# Shaping an antibody interface against a DUF4186 domain-containing protein

The target is a bacterial DUF4186 domain-containing protein: MDDHQLDQRIRRITRAPFRSRFHLRGAELDYVLDRAPETVRAHAEDFIATRLAPAHPPKDGKQTPWKGHPVFLAQHATATCCRTCLQNSHGIAAGHALIEAEQADVVAIICRWIELEAAAAPPRRPSPQPERERRTPQPTLF

The starting antibody Fv, numbered sequentially along each chain, is: VH: QVQLVQSGAEVKKPGSSVKVSCKASGGTFDDYAISWVRQAPGQGLEWMGGIDLDRGTTNYAQKFQGRVTITADESTSTAYMELSSLRSEDTAVYYCARAAEFFQKMPFWGQGTLVTVSS VL: DIQMTQSPSSLSASVGDRVTITCRASQSILDFLNWYQQKPGKAPKLLIYAADSLESGVPSRFSGSGSGTDFTLTISSLQPEDFATYYCQQTYDAPYTFGQGTKVEIK

Predicted structure:
Amino acid sequence: MDDHQLDQRIRRITRAPFRSRFHLRGAELDYVLDRAPETVRAHAEDFIATRLAPAHPPKDGKQTPWKGHPVFLAQHATATCCRTCLQNSHGIAAGHALIEAEQADVVAIICRWIELEAAAAPPRRPSPQPERERRTPQPTLF
Amino acid sequence: QVQLVQSGAEVKKPGSSVKVSCKASGGTFDDYAISWVRQAPGQGLEWMGGIDLDRGTTNYAQKFQGRVTITADESTSTAYMELSSLRSEDTAVYYCARAAEFFQKMPFWGQGTLVTVSS
Amino acid sequence: DIQMTQSPSSLSASVGDRVTITCRASQSILDFLNWYQQKPGKAPKLLIYAADSLESGVPSRFSGSGSGTDFTLTISSLQPEDFATYYCQQTYDAPYTFGQGTKVEIK
């Protein structure tokens, strides 16, 4: 997918109220700004290949932590966090191991969302304030 | 300033249970995890499990699965770790620590609770 | 479970020495590695998180490096207060295992 196609996909998915709440801020934003983009992409490739791609992921629906790495946040924002989300939002059927092309598409969506969020971030402030979020039960950090 | 204060030392017999408390003060009780780490005399650190305070979910190391229960009471800002069917090799200092979501770093630790298991 | 192996298990050093401690993971953990210092009778103290990020209030003589499976904690000029046991911890996947520790002693 080229950038135009990625941006259209991301806009469609992030219009959902649940998905529109995720933003790259605070420590996750600082991490992205302090690392090479290639490092973040390599991490996304690892997480997708090891945690999402298996035909039957080990933690079935709980494989993506809520926060703690920019990739995890991006996965929840773009509905790439579980096999049910991939099927419902991206048309990638559950029940098979993700093929290389499917993994590449998922990684591209994740990395593009991170790029867009980093570009849209407010100017840095002397005292960034963490966003407080309370949510209904979701898959855990563990 | 975040502080974690643990309950006092305990002496237990084999086969019994122990419940260690960890009261948090300063900062907010939610938005992170409480992890439990133990250290047997002269030995290294061993991660036992934790509780995500925002979601109330727990995760336990397989070694302790079935013997450990980790809970939290938001109204008192207190987490608990209960270890059952105690054995002499469970003699250790038990620490609670506040784990940030970011890289699960643990900048805040309780003072530790010595649990001695002997006949 | 991901096994974390530290080297050496102990070392003796003098004040002013450069000290290097290594930590190896049994599989890739990306940069999900934290370093802790522990003195006798005290709780561990966080030094480094995310392999190379210095925790607030930790002296700049401490540094971390590495990614994947091989990681290093370096103390550029050992001070008297640095004689302690050091632990690495992976947080890539639960259980969040520690290395066995490296004791740094006065020569």
């Amino acid at each position: 997918m080229d950038d135009h196609q990625l941006d259209q996909r991301i806009r469609r998915i992030t219009r959902a109220p649940f998905r529109s709440r995720f933003h790259l801020r605070g420590a996750e934003l600082d991490y992205v700004l302090d690392r090479a983009p290639e490092t973040v992409r390599a991490h996304a490739e690892d997480f997708i290949a090891t945690r999402l791609a298996p035909a039957h992921p080990p933690k079935d629906g709980k494989q993506t932590p809520w926060k703690g790495h920019p990739v995890f946040l991006a996965q929840h924002a773009t509905a790439t966090c579980c096999r049910t989300c991939l099927q419902n939002s991206h048309g990638i059927a559950a029940g098979h191991a993700l093929i290389e092309a499917e993994q590449a598409d998922v990684v591209a969506i994740i990395c593009r969302w991170i790029e867009l969020e980093a570009a849209a971030a407010p100017p840095r402030r002397p005292s960034p304030q963490p966003e407080r979020e309370r949510r209904t039960p979701q898959p855990t950090l563990f | 300033q975040v502080q974690l204060v643990q309950s006092g030392a305990e002496v237990k017999k084999p086969g019994s249970s122990v419940k260690v408390s960890c009261k948090a003060s300063g900062g907010t009780f939610d938005d992170y995890a409480i992890s439990w780490v133990r250290q047997a005399p002269g030995q290294g650190l061993e991660w036992m499990g934790g509780i995500d305070l925002d979601r109330g979910t727990t995760n336990y190391a397989q070694k302790f699965q079935g013997r450990v229960t980790i809970t939290a009471d938001e109204s008192t800002s207190t987490a608990y770790m209960e270890l059952s069917s105690l054995r002499s090799e469970d003699t250790a200092v038990y620490y609670c620590a506040r784990a940030a979501e970011f890289f699960q770093k643990m900048p805040f630790w309780g003072q530790g609770t010595l649990v001695t298991v002997s006949s | 479970d991901i096994q974390m192996t530290q080297s050496p298990s102990s070392l003796s050093a003098s004040v002013g020495d450069r000290v290097t401690i290594t930590c190896r993971a049994s599989q890739s953990i990306l940069d999900f590695l934290n370093w802790y210092q522990q003195k006798p009778g005290k709780a561990p103290k966080l030094l480094i998180y995310a392999a190379d990020s210095l925790e607030s209030g930790v002296p700049s003589r401490f540094s971390g490096s590495g990614s994947g499976t091989d990681f290093t904690l370096t103390i550029s000029s050992l001070q008297p207060e640095d004689f302690a046991t050091y632990y690495c911890q992976q947080t890539y996947d639960a259980p969040y295992t520690f290395g066995q520790g490296t004791k740094v002693e006065i020569k």

All structures and binding effects described here are computed rather than measured, and may be mistaken.

## The CDR3 loops and their neighbours

Round 1 combines VH F102I with VL Y92V. VH Phe102 rests against target Ala27, Glu28, Tyr31 and Gly68, while VL Tyr92 lies on target Phe47 and hydrogen-bonds to Asp46, Thr50 and, through its backbone, Arg51. When the pair is introduced into the starting design, predicted binding declines, so that design remains the parent. The variant cannot be placed reliably on the target, leaving no contacts to explain the loss.

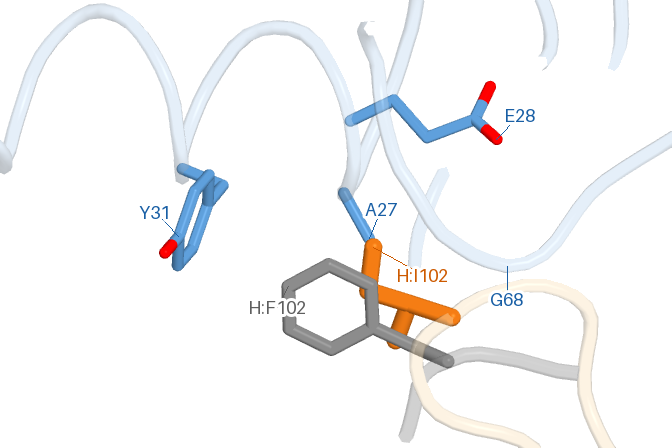
VH F102I beside target Ala27, Glu28, Tyr31 and Gly68, with the old side chain gray, the new one orange and target residues blue. Dashes in these pictures mark polar contacts in a single prediction; a bond that most other predictions lack is treated as absent in the text.

Round 2 joins VH F102I to VH T57V and F103Q. VH Phe102 has the contacts just described, VH Phe103 leans on target Tyr31, and VH Thr57 has no steady partner. Engineered into the parent, these mutations greatly tighten predicted binding, and all three are carried forward. In a shifted pose, VH Ile102 still covers target Ala27, Glu28 and Tyr31, VH Gln103 forms a backbone-to-backbone hydrogen bond with target Gly68, and VH Val57 grazes target Lys62.

Elsewhere, VH Asp54 gains contact with target Trp66 and a salt bridge to Lys67, and VH Arg55 bonds to the backbone of target Lys62. VH Glu101 loses target Lys67, and VL Ala50 its backbone bond to target Arg35. Replacing two bulky rings may let VH settle against the target's loop, although no single mutation can be credited.

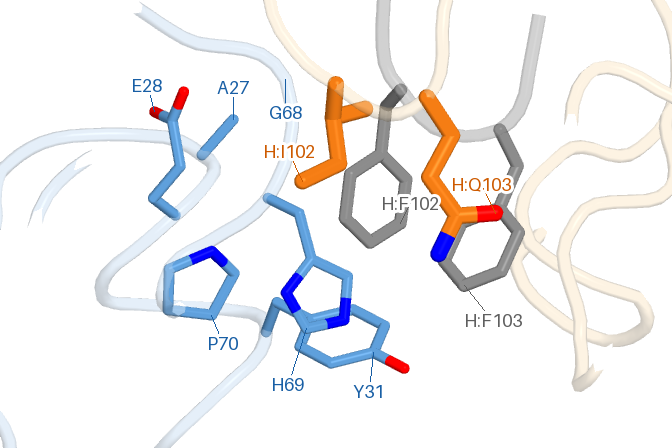
VH F102I and F103Q with target Ala27, Glu28, Tyr31, Gly68, His69 and Pro70.

Round 3 tests VH T28W, VH Y32D and VL F32A. VH Thr28 has no stable contact, VH Tyr32 brushes target Lys67, and VL Phe32 sits against target Phe47 and His69. The combination weakens predicted binding and is dropped. VH Trp28 finds no partner and VH Asp32 only brushes the lysine, while VL Ala32 loses the ring's contacts. As the pose moves, VH Asp52 gains a salt bridge to target Lys67, but VH Asp54 loses target Trp66 and VH Arg55 its bond to target Lys62. The missing aromatic packing is a plausible cause.

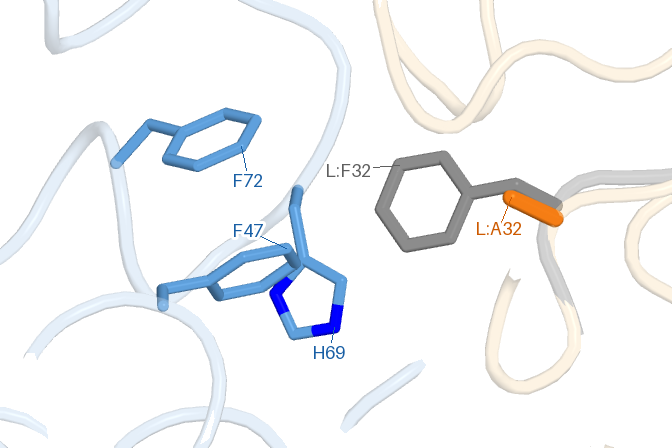
VL F32A with target Phe47, His69 and Phe72.

Round 4 makes VH E101G alone. In the parent, this glutamate touches target Ala27 and shares a backbone hydrogen bond with target Gly68. The mutation produces a gain in predicted binding and is kept. VH Gly101 only skims target Gly68, and in the adjusted pose target Arg35 bonds to the VL Ala50 backbone in place of VL Ser53. Since the glycine makes less contact, the benefit may come from greater backbone freedom or from removing a negative charge near target Glu28.

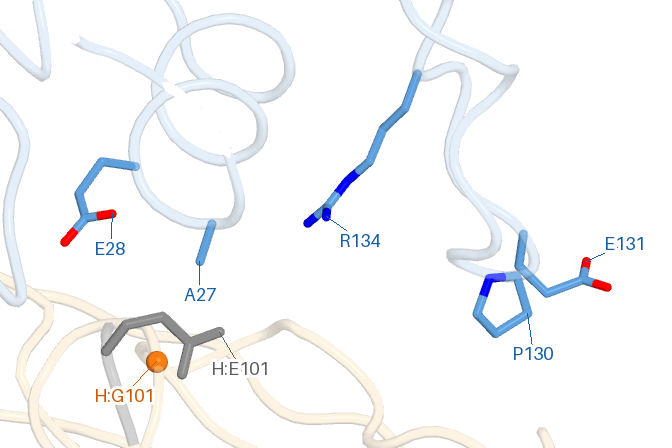
VH E101G with target Ala27, Glu28, Pro130, Glu131 and Arg134.

## The VL face and the flanking VH loops

Round 5 pairs VL F32L with VL D52N. VL Phe32 contacts target Phe47, His69 and Phe72, and VL Asp52 forms a salt bridge with target Arg35. Versus the parent, the variant is predicted to be much the weaker binder, and it is set aside. VL Leu32 reaches only target Phe47, and VL Asn52 offers the arginine a neutral hydrogen bond. The pose shifts, adding hydrogen bonds elsewhere but costing VL Asp31 its packing against target Tyr31. Both reduced ring contact and the lost charge pair could contribute.

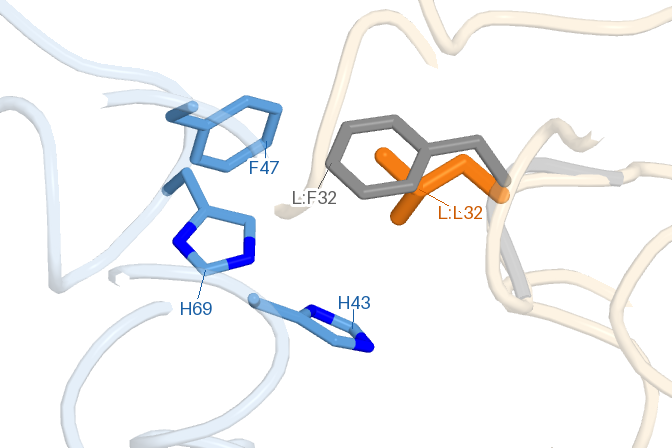
VL F32L with target His43, Phe47 and His69, the parent superimposed on the new pose.

Round 6 introduces VL S53I at a serine in glancing contact with target Arg35 and Gln129. When it enters the parent, predicted binding holds steady, and the serine is retained. VL Ile53 only grazes target Tyr31 and Arg35, probably burying too little surface for its hydrophobicity to help.

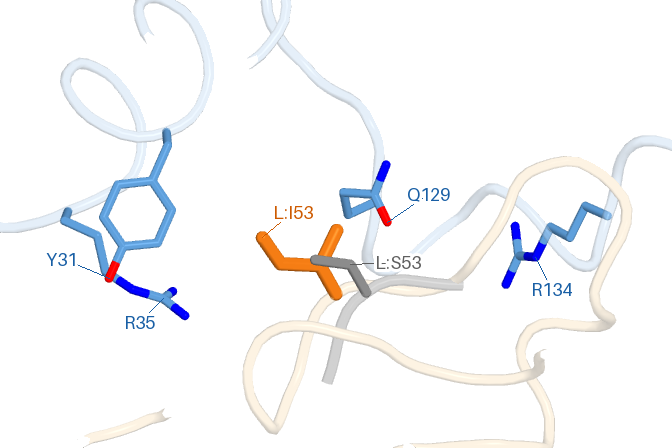
VL S53I with target Tyr31, Arg35, Gln129 and Arg134.

Round 7 combines VL S53I with VH Y32Q and D54E. Like VL Ser53, VH Asp54 makes only light contact in this parent, in its case with target Trp66 and Lys67, while VH Tyr32 has no steady partner. Engineered into the parent, the mutations roughly preserve predicted binding and are not adopted. VH Glu54 settles against target Trp66, VH Gln32 remains free, and VL Ile53 stays peripheral. The altered pose also brings VL Asp52 near target Asp34, where repulsion may offset the added packing.

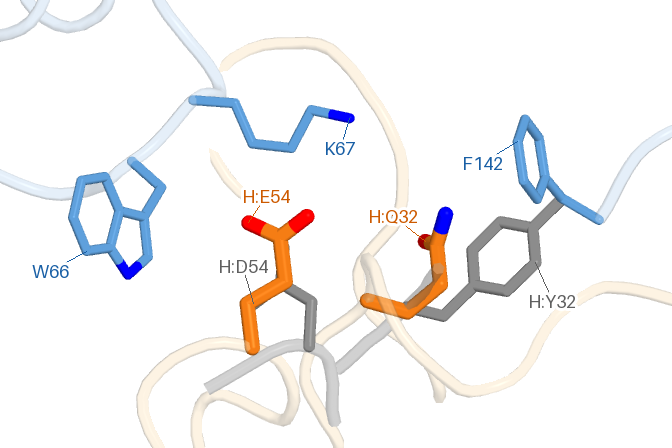
VH D54E and Y32Q with target Trp66, Lys67 and Phe142.

Round 8 makes VH Y32I, VL F32W and VL Y92H. VH Tyr32 lacks a stable contact, VL Phe32 meets target Phe47, His69 and Phe72, and VL Tyr92 engages target Asp46, Phe47 and Arg51. The set sharply weakens predicted binding and is discarded. No dependable pose emerges, so any explanation is tentative: tryptophan may crowd the target's rings, and histidine may be too short to reproduce tyrosine's bond to target Asp46.

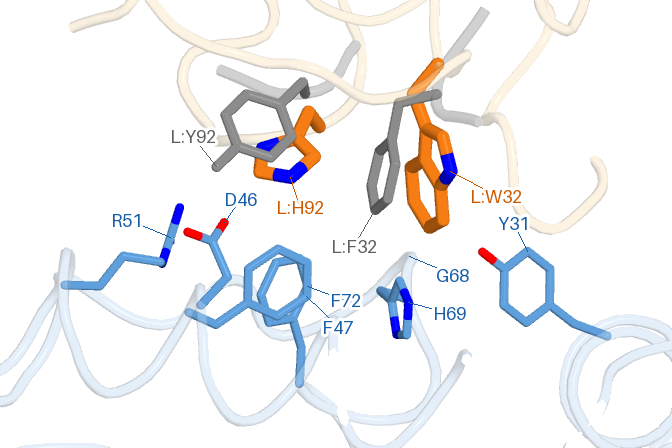
VL Y92H and F32W with target Tyr31, Asp46, Phe47, Arg51, His69 and Phe72.

Round 9 tests VL L30I and D52I. VL Leu30 lies across target His43, Asp46 and Phe47 on a helix, and VL Asp52 pairs with target Arg35. Introduced into the parent, they produce a large loss in predicted binding, and neither is kept. The pose shifts and VL Tyr92 loses its packing against target Asp46, but VL Ile30 retains the leucine's partners. VL Ile52 touches the arginine without balancing its charge, which makes the missing salt bridge the likelier cause, consistent with round 5.

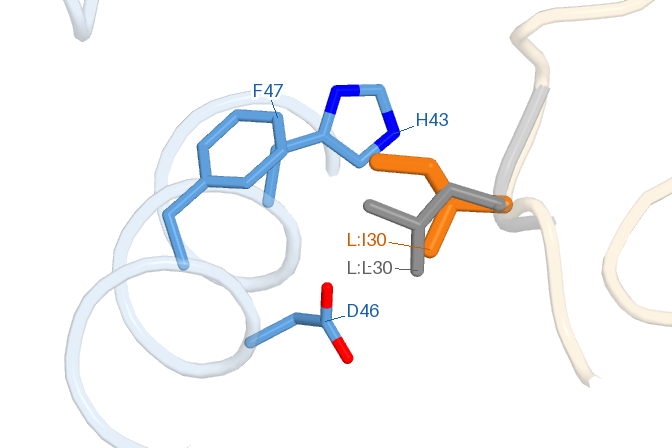
VL L30I with target His43, Asp46 and Phe47, the parent superimposed on the new pose.

Round 10 combines VL L30R, F32Y and L54I. VL Leu30 and Phe32 share the patch around target Phe47, while the VL Leu54 backbone bonds to target Gln129. Against the parent, this variant is expected to be a far weaker binder, and it is dropped. Its placement is too uncertain to assign contacts. A charge and a hydroxyl may be poorly accommodated where nonpolar side chains sat, but their effects are not separated.

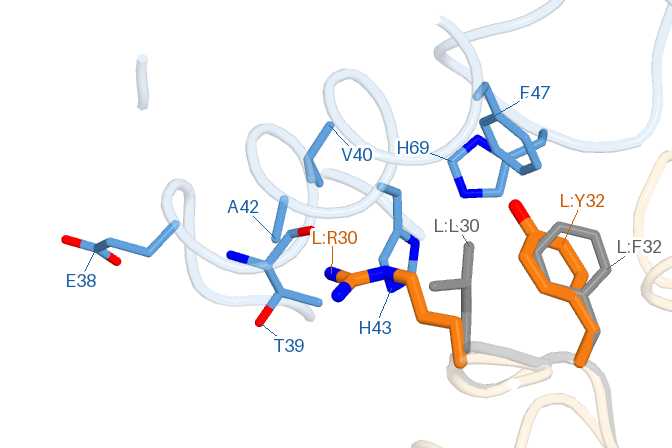
VL L30R and F32Y near target Glu38, Ala42, His43, Phe47 and His69, the variant superimposed on the parent's pose.

Round 11 makes VL D31E and D52S. Both aspartates form salt bridges with target Arg35, and VL Asp31 also lies against target Tyr31 and hydrogen-bonds to it. When the mutations are introduced, predicted binding declines steeply, and the parent stands. In the shifted pose, VL Glu31 keeps the tyrosine bond and touches target His43, while VL Ser52 has no steady contact. Target Arg35 loses both salt bridges and its bond to the VL Ala50 backbone, which probably explains the decline.

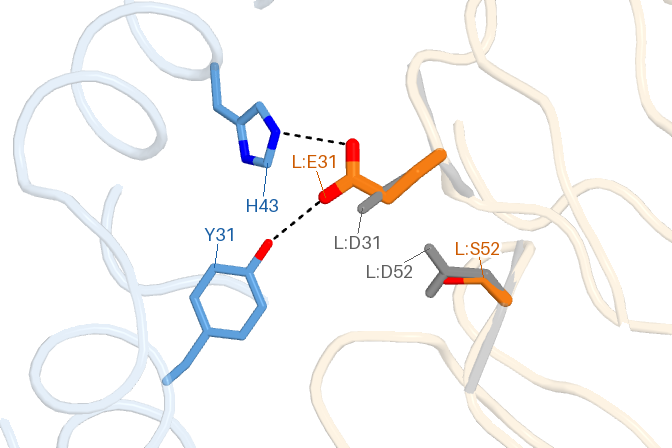
VL D31E and D52S with target Tyr31 and His43, the parent superimposed on the new pose.

## The rim and centre of the interface

Round 12 pairs VH A33P with VL L54I. VH Ala33 has no stable target contact, and VL Leu54 bonds through its backbone to target Gln129. Engineered into the parent, the pair tightens predicted binding, and both are carried forward. VL Ile54 keeps that bond and adds contact with target Pro130. VH Pro33 has no partner itself, yet VH Arg55, Val57 and Gln103 now rest against target Pro65, Lys62 and His69, respectively. Proline may help by steadying the VH loops, though this round cannot divide the credit.

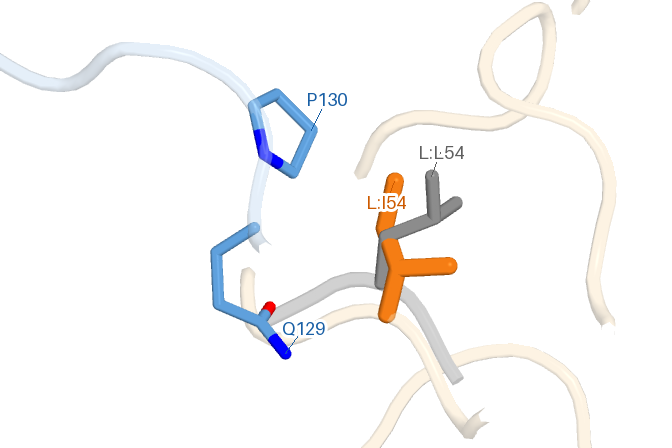
VL L54I with target Gln129 and Pro130.

Round 13 makes VL D31P alone, replacing the aspartate that engages target Tyr31 and Arg35. The mutation greatly weakens predicted binding and is rejected. VL Pro31 touches only target His43. The pose moves, and new hydrogen bonds to target Lys59 and Lys67 come with losses: VH Gln103 leaves target His69, VL Phe32 leaves target Phe72, and VL Ala50 releases target Arg35. The carboxylate probably anchors this region, although proline's backbone constraint may also do harm.

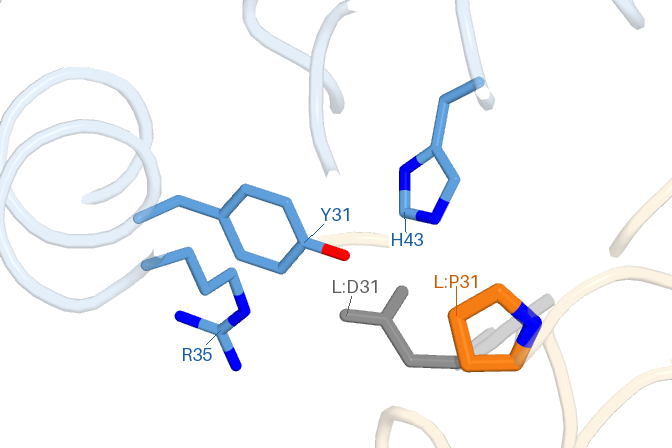
VL D31P with target Tyr31, Arg35 and His43.

Round 14 tests VH G56E, VH G101P and VL F32Y. VH Gly56 skims target Lys62, VH Gly101 skims target Ala27, Glu28 and Gly68, and VL Phe32 meets target Phe47, His69 and Phe72. Introduced into the parent, they produce a large loss in computed binding and are discarded. Without a credible pose, the cause is unresolved. Replacing the glycines could strain their loops, and VL F32Y also appears in the poor variant of round 10.

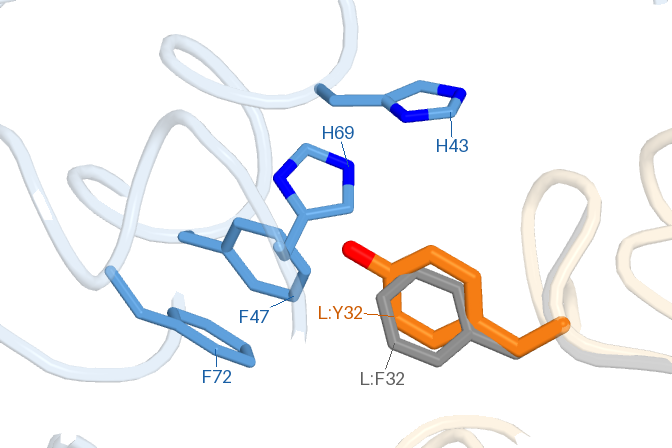
VL F32Y with target His43, Phe47, His69 and Phe72, the variant superimposed on the parent's pose.

Round 15 isolates VH D54E. The aspartate now lies against target Trp66 and forms a salt bridge with target Lys67. Versus the parent, the variant is predicted to be about as good a binder, and the aspartate stays. VH Glu54 makes the same contacts, suggesting that this site accommodates either length of acid.

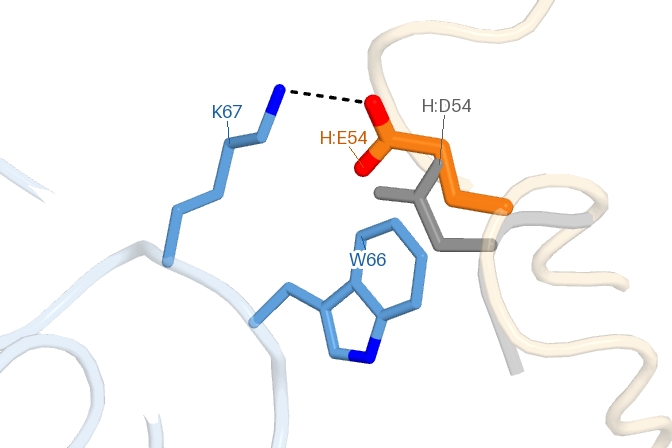
VH D54E with target Trp66 and Lys67.

Round 16 combines VH D30S and Y32D with the reversion VL I54L. VH Asp30 has no steady partner, VH Tyr32 leans on target Lys67, and VL Ile54 contacts target Gln129 and Pro130. When these are introduced, predicted binding holds about steady, and the parent is retained. VH Ser30 remains free, and VH Asp32 gains a salt bridge to target Lys67 as VH Asp54 loses its own, perhaps an even exchange. VL Leu54 keeps both of isoleucine's contacts, suggesting that isoleucine is not essential to the gain in round 12.

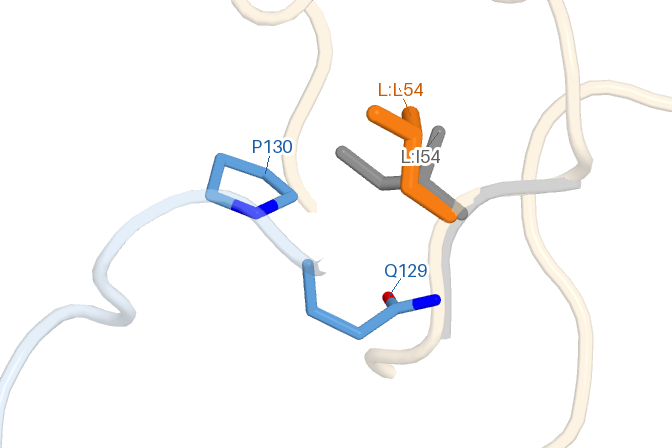
VL I54L with target Gln129 and Pro130.

## The interface as a whole

The best design comes from round 12 and carries VH A33P, T57V, E101G, F102I and F103Q with VL L54I. It is predicted to bind far better than the starting design, with a confidently modelled interface.

Its sequence is: VH: QVQLVQSGAEVKKPGSSVKVSCKASGGTFDDYPISWVRQAPGQGLEWMGGIDLDRGVTNYAQKFQGRVTITADESTSTAYMELSSLRSEDTAVYYCARAAGIQQKMPFWGQGTLVTVSS VL: DIQMTQSPSSLSASVGDRVTITCRASQSILDFLNWYQQKPGKAPKLLIYAADSIESGVPSRFSGSGSGTDFTLTISSLQPEDFATYYCQQTYDAPYTFGQGTKVEIK

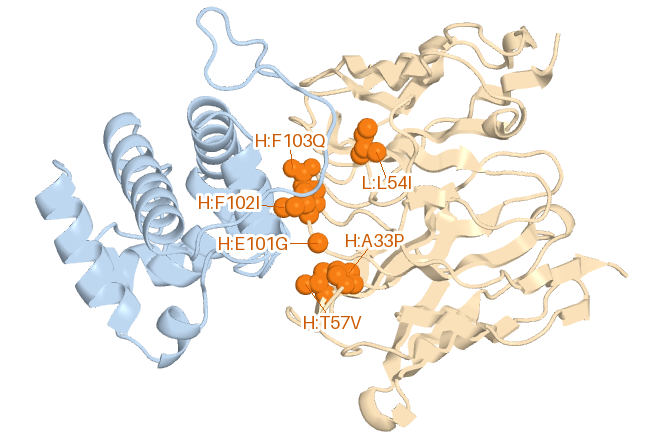
The final complex, with the target pale blue, the binder pale orange and side chains that differ from the start as orange spheres.

On VL, the predictions favor aspartates at positions 31 and 52 around target Arg35, together with Leu30, Phe32 and Tyr92 around target Phe47. Every variant that alters this group is predicted to bind worse, although only position 31 is tested alone. They therefore argue against removing either acid, or changing the size or polarity of VL Phe32. VL positions 53 and 54 appear more tolerant.

On VH, they favor Gly101, Ile102 and Gln103 over the original acid and two aromatic rings, with Pro33 and Val57 supported only in combination. Either acid at VH position 54 suits target Trp66 and Lys67, with VH Arg55 lying along the same target loop, while a further acid near that lysine brings no evident benefit. Overall, the predictions favor a less bulky CDR-H3 that lets VH meet this loop while the charged and aromatic contacts of VL stay intact.